Scientist: The target is a DUF1905 domain-containing protein from the Microgenomates group: MQKTFTFSEQIFIYPGKAAWHFVTVPTKIASEIDYYFEHAKRGWGSLRVSVLVGRTTWETSIFPNKKTKTYLLPLKAAVRTTENLVAGENCTIALTLADN

The starting nanobody, numbered sequentially, is: QVQLQESGGGLVQAGGSLRLSCAASGGTFSNFVMGWFRQAPGKEREFVAASIGGDLGTYYADSVRGRFTISRDNAKNTVYLEMNSLKPEDTAVYYCAADDLDSISGYARGEADFWGQGTQVTVSS

Backbone model:
């Protein structure tokens, strides 16, 4: 089973020396992901995803935030440079998950 | 390349406690996920605990929830596993594992980008 979710969310920096950049997967989409892909979760609850931003596609994982019942999607440095992504700005994301 | 060094394993009586440490060195940046897996003889390696992004969350296998506590000292690039109320079924080689955000990691298949050599924990009756 394969599903694609599209959303737009603000890029933020997680404090620390690595300056990790994220967007939050909105709660409604996170609930749908949980419903369809519960069995695809890794041991700590992360899920493998394919991501499209602008013209760039890459693979990564989304990581659960149990306090907010959402997922965090990391935006790696190479993608941010290629697509001119800046913290504080909104980013439109197509997130694709597949059941193995 | 990140290098992981575990310490703190040993022999302990059931009901006892141990503290494992794993120091990360090498590479250029803090690891995003740090955690622990274990493998008992004749069994597949299984997830134990993970710390994600400093304070983004901690996660535990059901078999250790409430007994084990993972913590992280980002200044030392070190993750700890406090193991309390140990049971004979906790006997295993414990492996530190780490993953970076820029890695195309194999975590989804039960593999991390970086692994320690493992430390033996033996819990006797």
């Amino acid at each position: 089973m394969q599903k694609t979710f599209t959303f737009s969310e603000q890029i933020f920096i997680y404090p620390g020396k690595a300056a990790w950049h994220f967007v939050t997967v909105p709660t409604k989409i996170a609930s749908e992901i949980d419903y369809y892909f519960e069995h695809a979760k890794r041991g700590w609850g992360s899920l493998r995803v394919s991501v499209l931003v602008g013209r760039t596609t890459w693979e990564t994982s989304i990581f659960p935030n149990k306090k907010t019942k959402t997922y965090l999607l990391p935006l790696k440095a190479a993608v941010r440079t290629t697509e001119n992504l800046v913290a504080g700005e909104n980013c439109t994301i197509a997130l694709t998950l597949a059941d193995n | 390349q990140v290098q992981l060094q575990e310490s703190g394993g040993g022999l302990v009586q059931a009901g006892g406690s141990l503290r494992l440490s794993c120091a990360a060195s090498g590479g250029t940046f803090s690891n995003f996920v740090m955690g622990w897996f274990r493998q008992a003889p004749g069994k597949e390696r299984e997830f134990v605990a993970a710390s994600i992004g400093g304070d983004l969350g901690t996660y535990y296998a059901d078999s250790v929830r409430g007994r084990f506590t993972i913590s992280r000292d980002n200044a030392k690039n070190t993750v700890y596993l406090e193991m309390n109320s140990l049971k004979p079924e906790d006997t295993a080689v414990y492996y530190c594992a780490a993953d970076d955000l820029d890695s195309i990691s194999g975590y989804a298949r039960g593999e991390a980008d970086f692994w320690g050599q493992g430390t033996q924990v033996t819990v006797s009756s």

The structures are all modeled, so every effect on binding is a prediction rather than a measurement.

What happens with binder phenylalanine 32 to tryptophan in CDR1 and isoleucine 104 to methionine in CDR3?

Colleague: Predicted affinity decreases. Phe32 starts against the target's aromatic Trp20, Phe22 and Phe63, while Ile104 has no stable partner. Tryptophan may be too bulky there, but the candidate cannot be placed reliably.

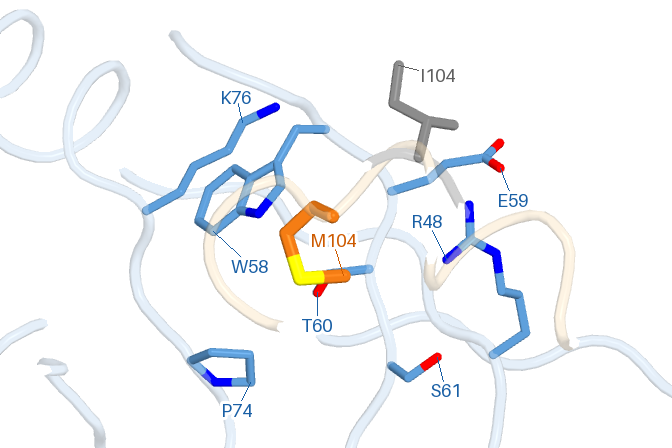
Isoleucine 104 to methionine near target Thr60 and Pro74, with old side chains gray, new ones orange and target residues blue. Each close-up shows one of several predicted models, with close polar atoms joined by dashes; the text follows the consensus of the predictions, so the two can differ.

Scientist: And aspartate 55 to tyrosine in CDR2, with isoleucine 104 to leucine and tyrosine 107 to phenylalanine in CDR3?

Colleague: That gives a predicted loss. Asp55 originally hydrogen-bonds to target Tyr14, and Tyr107 rests on target Trp44. Removing the carboxylate could cost a bond, though the new arrangement is uncertain.

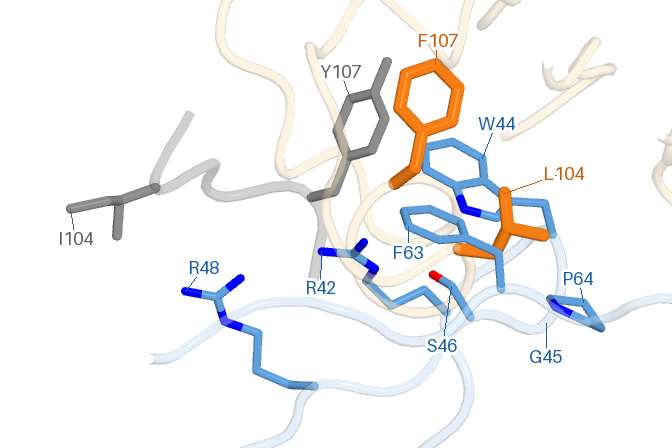
Isoleucine 104 to leucine and tyrosine 107 to phenylalanine, with target Trp44 and Phe63.

Scientist: What about phenylalanine 32 to glutamine, plus glycine 106 to aspartate and alanine 108 to lysine in CDR3?

Colleague: Another predicted loss, without a dependable structure. Gly106 has no lasting contact to lose, but polar glutamine may suit the aromatic patch poorly, and lysine puts positive charge where Ala108 meets target Arg42.

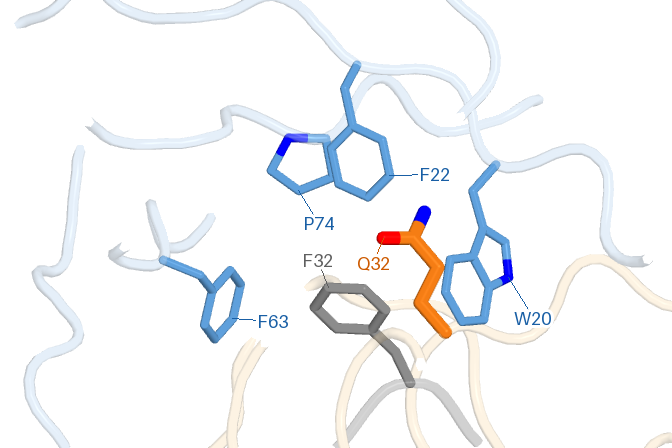
Phenylalanine 32 to glutamine, with target Trp20, Phe22 and Phe63.

Scientist: In CDR2, alanine 50 to leucine and glycine 54 to tyrosine?

Colleague: Predicted affinity falls. Ala50 sits against target Trp44, and Gly54 grazes target Tyr14. Larger side chains might crowd these spots, but their placement is unresolved.

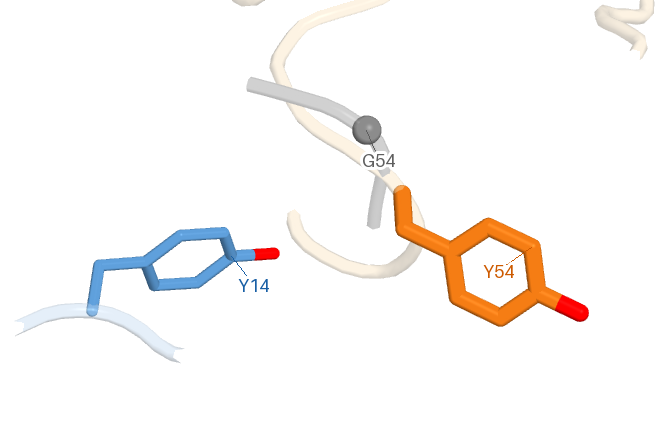
Glycine 54 to tyrosine beside target Tyr14.

Scientist: How do aspartate 99 to glutamate and leucine 101 to tyrosine fare in CDR3?

Colleague: They bring a predicted gain, and both carry forward. Asp99 has no consistent partner, whereas the longer glutamate reaches target Arg42 for a salt bridge and hydrogen-bonds to Trp44, Ser46 and Ser61. Position 101 trades target Trp20 and Phe22 for Phe63, keeps Pro74, and adds backbone hydrogen bonds to Arg48 and Thr60. The binder shifts, pulling its Phe32 off the aromatic patch.

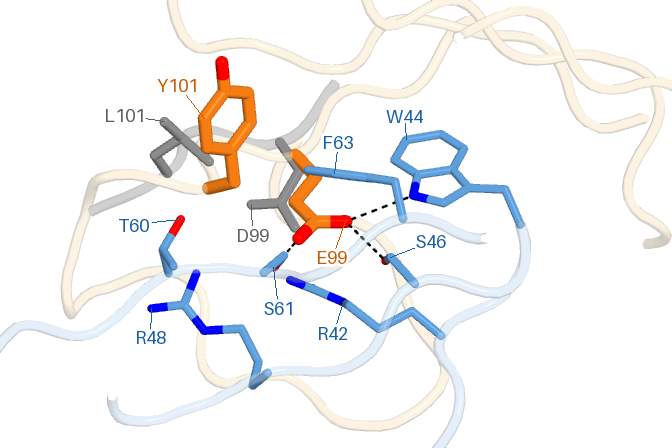
Aspartate 99 to glutamate and leucine 101 to tyrosine, with target Arg42, Trp44 and Phe63.

Scientist: From there, phenylalanine 29 to serine and phenylalanine 32 to isoleucine in CDR1, with glycine 106 to leucine?

Colleague: The predicted gain is large, making this the best design so far. As the binder shifts again, Ile32 recovers target Trp20, Phe22 and Phe63. Leu106 lies against target Glu59, where glycine only brushed Arg48, and Ser29 skims target Trp20, replacing a disengaged phenylalanine. Renewed hydrophobic packing plausibly helps, though the three mutations share the credit.

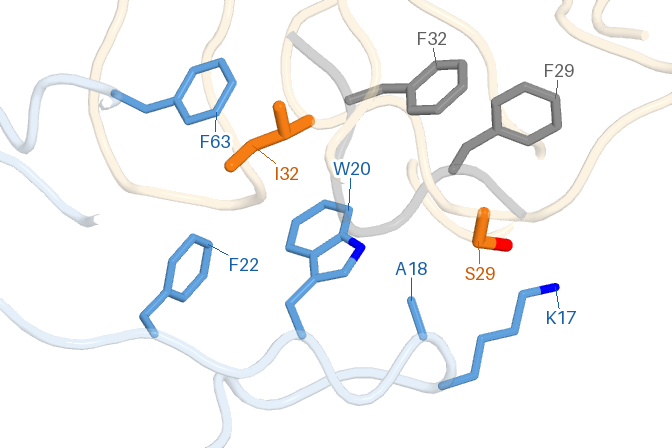
Phenylalanine 29 to serine and phenylalanine 32 to isoleucine, with target Trp20, Phe22 and Phe63.

Scientist: Next, leucine 56 to arginine in CDR2, with leucine 106 to tyrosine and glycine 110 to glutamate in CDR3?

Colleague: Predicted affinity decreases sharply, and no trustworthy arrangement emerges. Leu56 normally nestles among target Tyr14, Asn65 and Leu72, where charge may be unwelcome. The other mutations could disturb Leu106's contact with target Glu59 and Gly110's backbone bond to target Arg42.

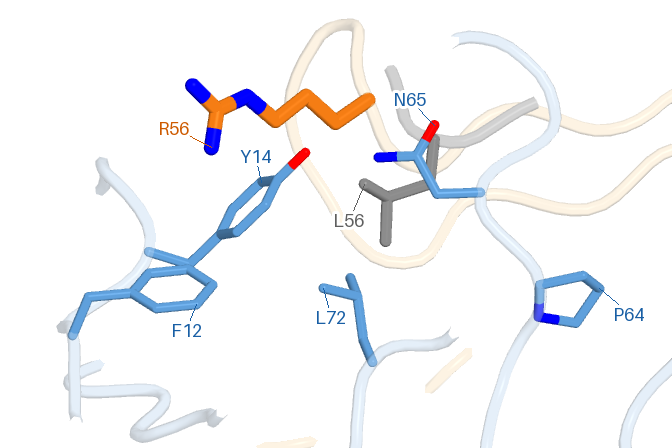
Leucine 56 to arginine near target Tyr14, Asn65 and Leu72.

Scientist: And valine 33 to isoleucine in CDR1, with isoleucine 104 to leucine and glutamate 111 to arginine in CDR3?

Colleague: A large predicted loss follows. Ile33 keeps valine's partners, target Trp44 and Phe63, and Leu104 gains target Thr60, Phe63 and Pro74. However, position 111 loses its hydrogen bond to target Gly43, and binder Glu99 and Gly110 lose contacts with target Arg42, perhaps because another arginine nearby is unfavorable.

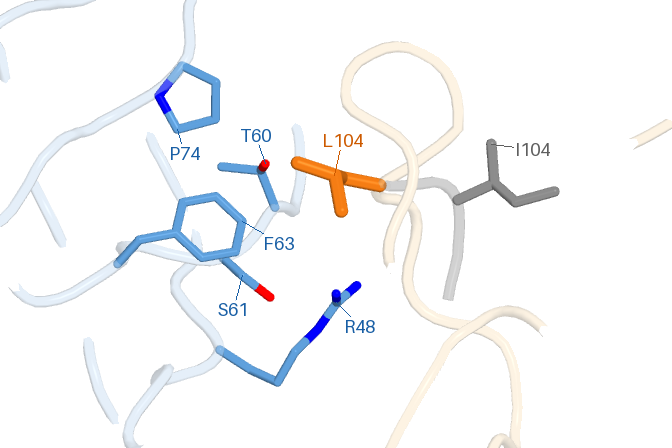
Isoleucine 104 to leucine, with target Thr60, Phe63 and Pro74.

Scientist: What about just valine 33 to isoleucine and isoleucine 104 to leucine?

Colleague: The predicted loss is still large, so the arginine isn't needed to cause it. Ile33 retains its two aromatic partners, while Leu104 makes only glancing contact. The contacts don't explain the drop.

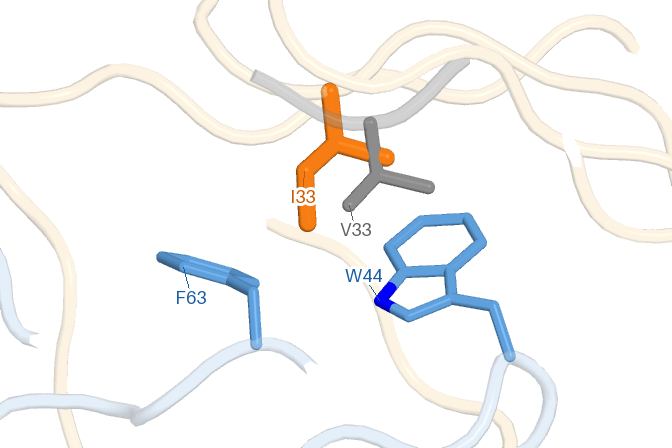
Valine 33 to isoleucine beside target Trp44 and Phe63.

Scientist: Suppose valine 33 to isoleucine comes with isoleucine 52 to phenylalanine in CDR2?

Colleague: Predicted affinity decreases. Position 52 exchanges target Pro64 for Phe63 and Leu72, reasonable neighbors for a ring, and Ile33 keeps the same partners. Ile33 recurs in these losses, so its extra carbon may fit poorly, although it never appears alone.

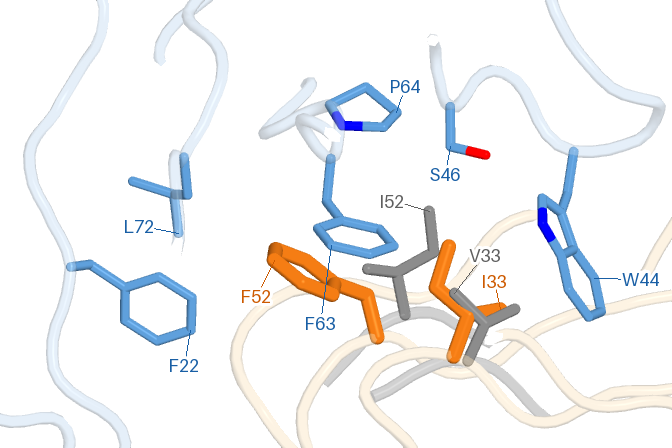
Valine 33 to isoleucine and isoleucine 52 to phenylalanine, with target Trp44, Phe63 and Leu72.

Scientist: How about isoleucine 52 to phenylalanine and glycine 57 to isoleucine in CDR2, with isoleucine 104 to leucine?

Colleague: Predicted affinity increases, and all three carry forward. The binder repositions, with its Phe52 taking over target Trp20, Phe22 and Phe63 from Ile32, and its Leu56 joining on Trp20 and Phe22. Ile57 meets target Tyr14, where glycine only grazed Lys66, and Leu104's backbone bonds to target Arg48. Phe52 and Leu104 both appeared in losses with Ile33, which adds to the suspicion of that residue.

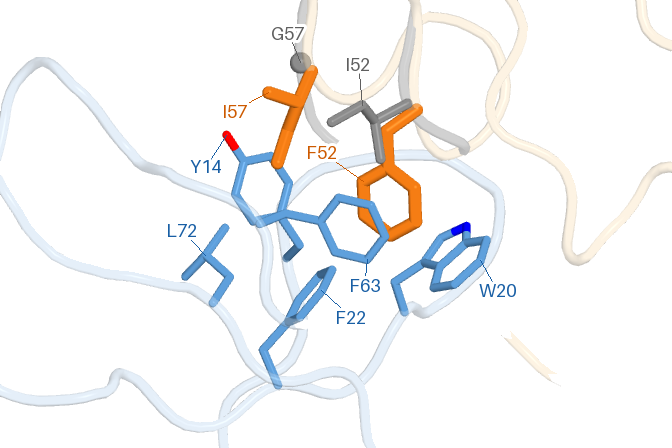
Isoleucine 52 to phenylalanine and glycine 57 to isoleucine, with target Tyr14, Trp20, Phe22 and Phe63.

Scientist: Then isoleucine 57 to tyrosine, with tyrosine 101 to arginine and serine 105 to tryptophan in CDR3?

Colleague: There is a large predicted loss, with no reliable placement. Arginine removes the ring lying against target Trp20 and Phe63 and brings positive charge near target Arg48. Added bulk might also disrupt Ser105's backbone bond to that arginine, or Ile57's fit against target Tyr14.

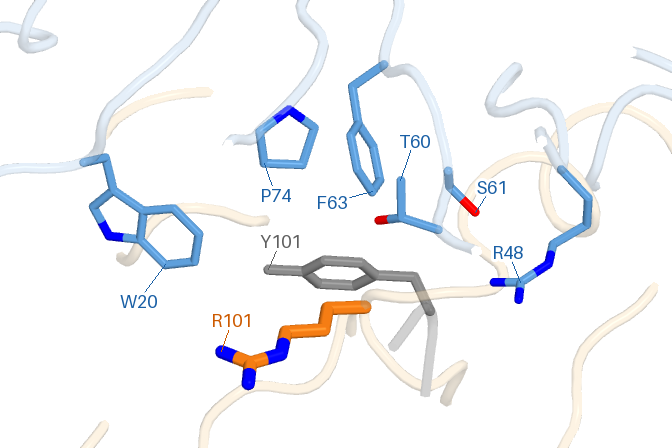
Tyrosine 101 to arginine near target Trp20, Arg48 and Phe63.

Scientist: And glycine 35 to alanine in CDR1, with isoleucine 57 to arginine and tyrosine 59 to serine in CDR2?

Colleague: Predicted affinity drops steeply. Gly35 lies close to target Trp44, possibly leaving little room. Arginine replaces a hydrophobic partner of target Tyr14, and serine is probably too short to copy Tyr59's packing and hydrogen bond with target Pro64. The modeled complex is too uncertain to say more.

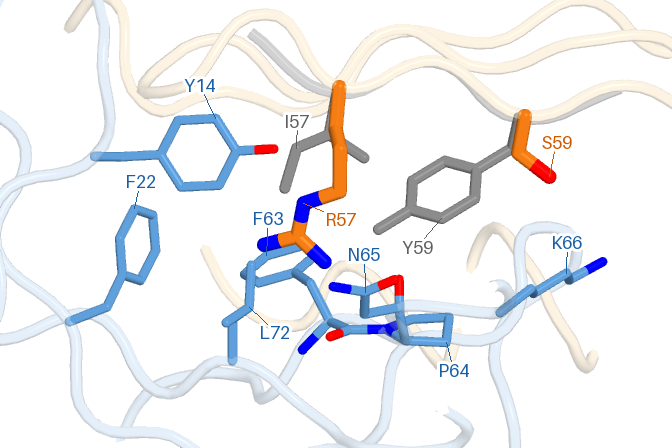
Isoleucine 57 to arginine and tyrosine 59 to serine, with target Tyr14, Pro64 and Lys66.

Scientist: What about leucine 56 to phenylalanine, with leucine 106 to glycine and alanine 112 to proline in CDR3?

Colleague: That means a large predicted loss. Glycine gives up Leu106's packing on target Val49, Thr96, Leu97 and Ala98, a plausible cost, and binder Asp102 loses its salt bridge to target Lys76. Phe56 gains target Phe12 and Leu72 but leaves Trp20, while Pro112 stays on target Trp44.

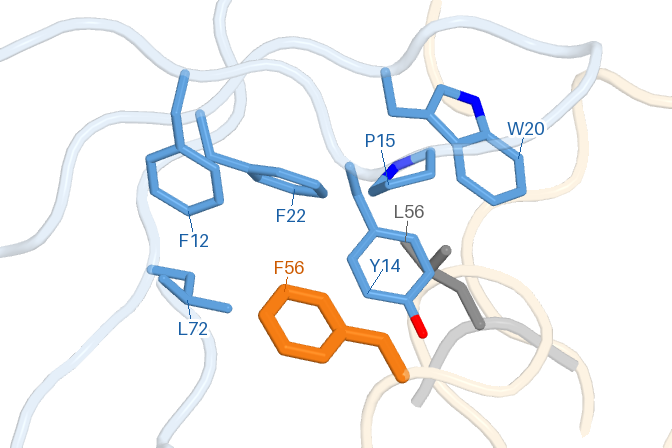
Leucine 56 to phenylalanine, with target Phe12, Tyr14, Trp20 and Leu72.

Scientist: Consider valine 33 to isoleucine, phenylalanine 52 to tyrosine and leucine 56 to phenylalanine.

Colleague: Predicted affinity decreases greatly. Ile33's partners are unchanged, but Tyr52 and Phe56 both lose target Trp20, and Phe56 also trades target Phe22 for Leu72. The added hydroxyl and larger ring may fit this patch less snugly.

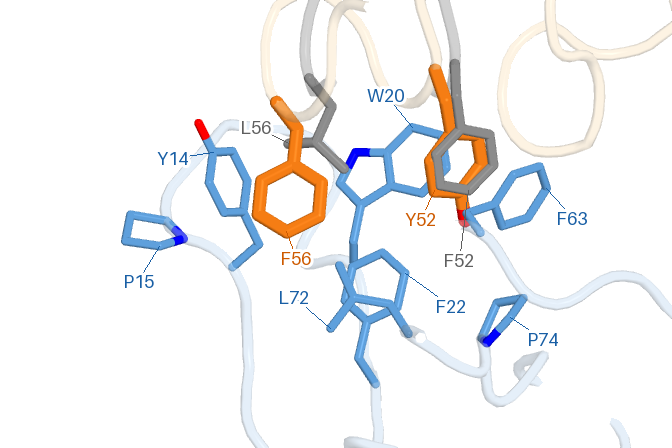
Phenylalanine 52 to tyrosine and leucine 56 to phenylalanine, with target Tyr14, Trp20 and Phe22.

Scientist: And leucine 56 to valine with tyrosine 59 to lysine?

Colleague: This is a large predicted loss. The shorter valine keeps target Tyr14 but misses Trp20 and Phe22. Lys59 hydrogen-bonds to target Trp44's backbone in place of tyrosine's contacts with Pro64, which apparently doesn't make up for the lost packing.

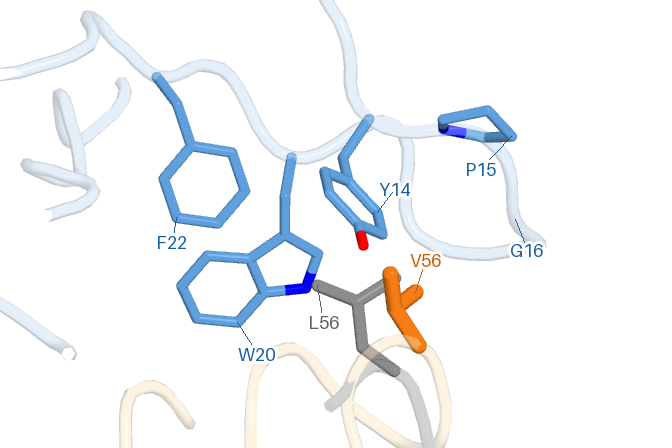
Leucine 56 to valine, with target Tyr14, Trp20 and Phe22.

Scientist: Which design comes out best overall?

Colleague: The candidate that adds Phe52, Ile57 and Leu104 to Ser29, Ile32, Glu99, Tyr101 and Leu106. It shows a large predicted gain over the start, with a confidently modeled interface: QVQLQESGGGLVQAGGSLRLSCAASGGTSSNIVMGWFRQAPGKEREFVAASFGGDLITYYADSVRGRFTISRDNAKNTVYLEMNSLKPEDTAVYYCAAEDYDSLSLYARGEADFWGQGTQVTVSS

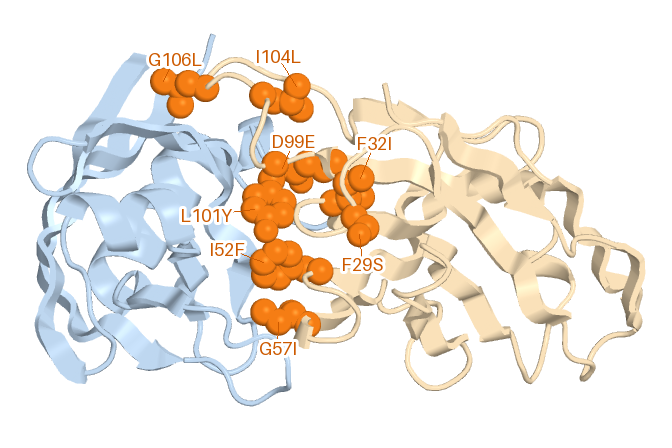
The final complex, with the target pale blue, the binder pale orange and mutated side chains as orange spheres.

Scientist: So what does this target want from a binder?

Colleague: The predictions favor well-fitted hydrophobic side chains on its aromatic patch of Tyr14, Trp20, Phe22 and Phe63, supplied by binder Phe52, Leu56, Ile57 and Tyr101. Target Trp44 is surrounded by compact Val33, Ala50, Ala97 and Ala112, plus framework Phe37 and Phe47. Binder Tyr59 holds target Pro64, and Leu106 covers Val49 and Leu97.

For polar contacts, they favor glutamate at binder position 99 for hydrogen bonding, Asp102 and Asp113 opposite target Lys76 and Arg42, and a CDR3 backbone that bonds to target Arg42, Gly43 and Arg48.

They disfavor isoleucine at 33, resizing Leu56, stripping the side chain from 106, and new positive charges at 56, 57, 59, 101, 108 or 111. These mutations all come in combinations, so each individual preference remains an inference.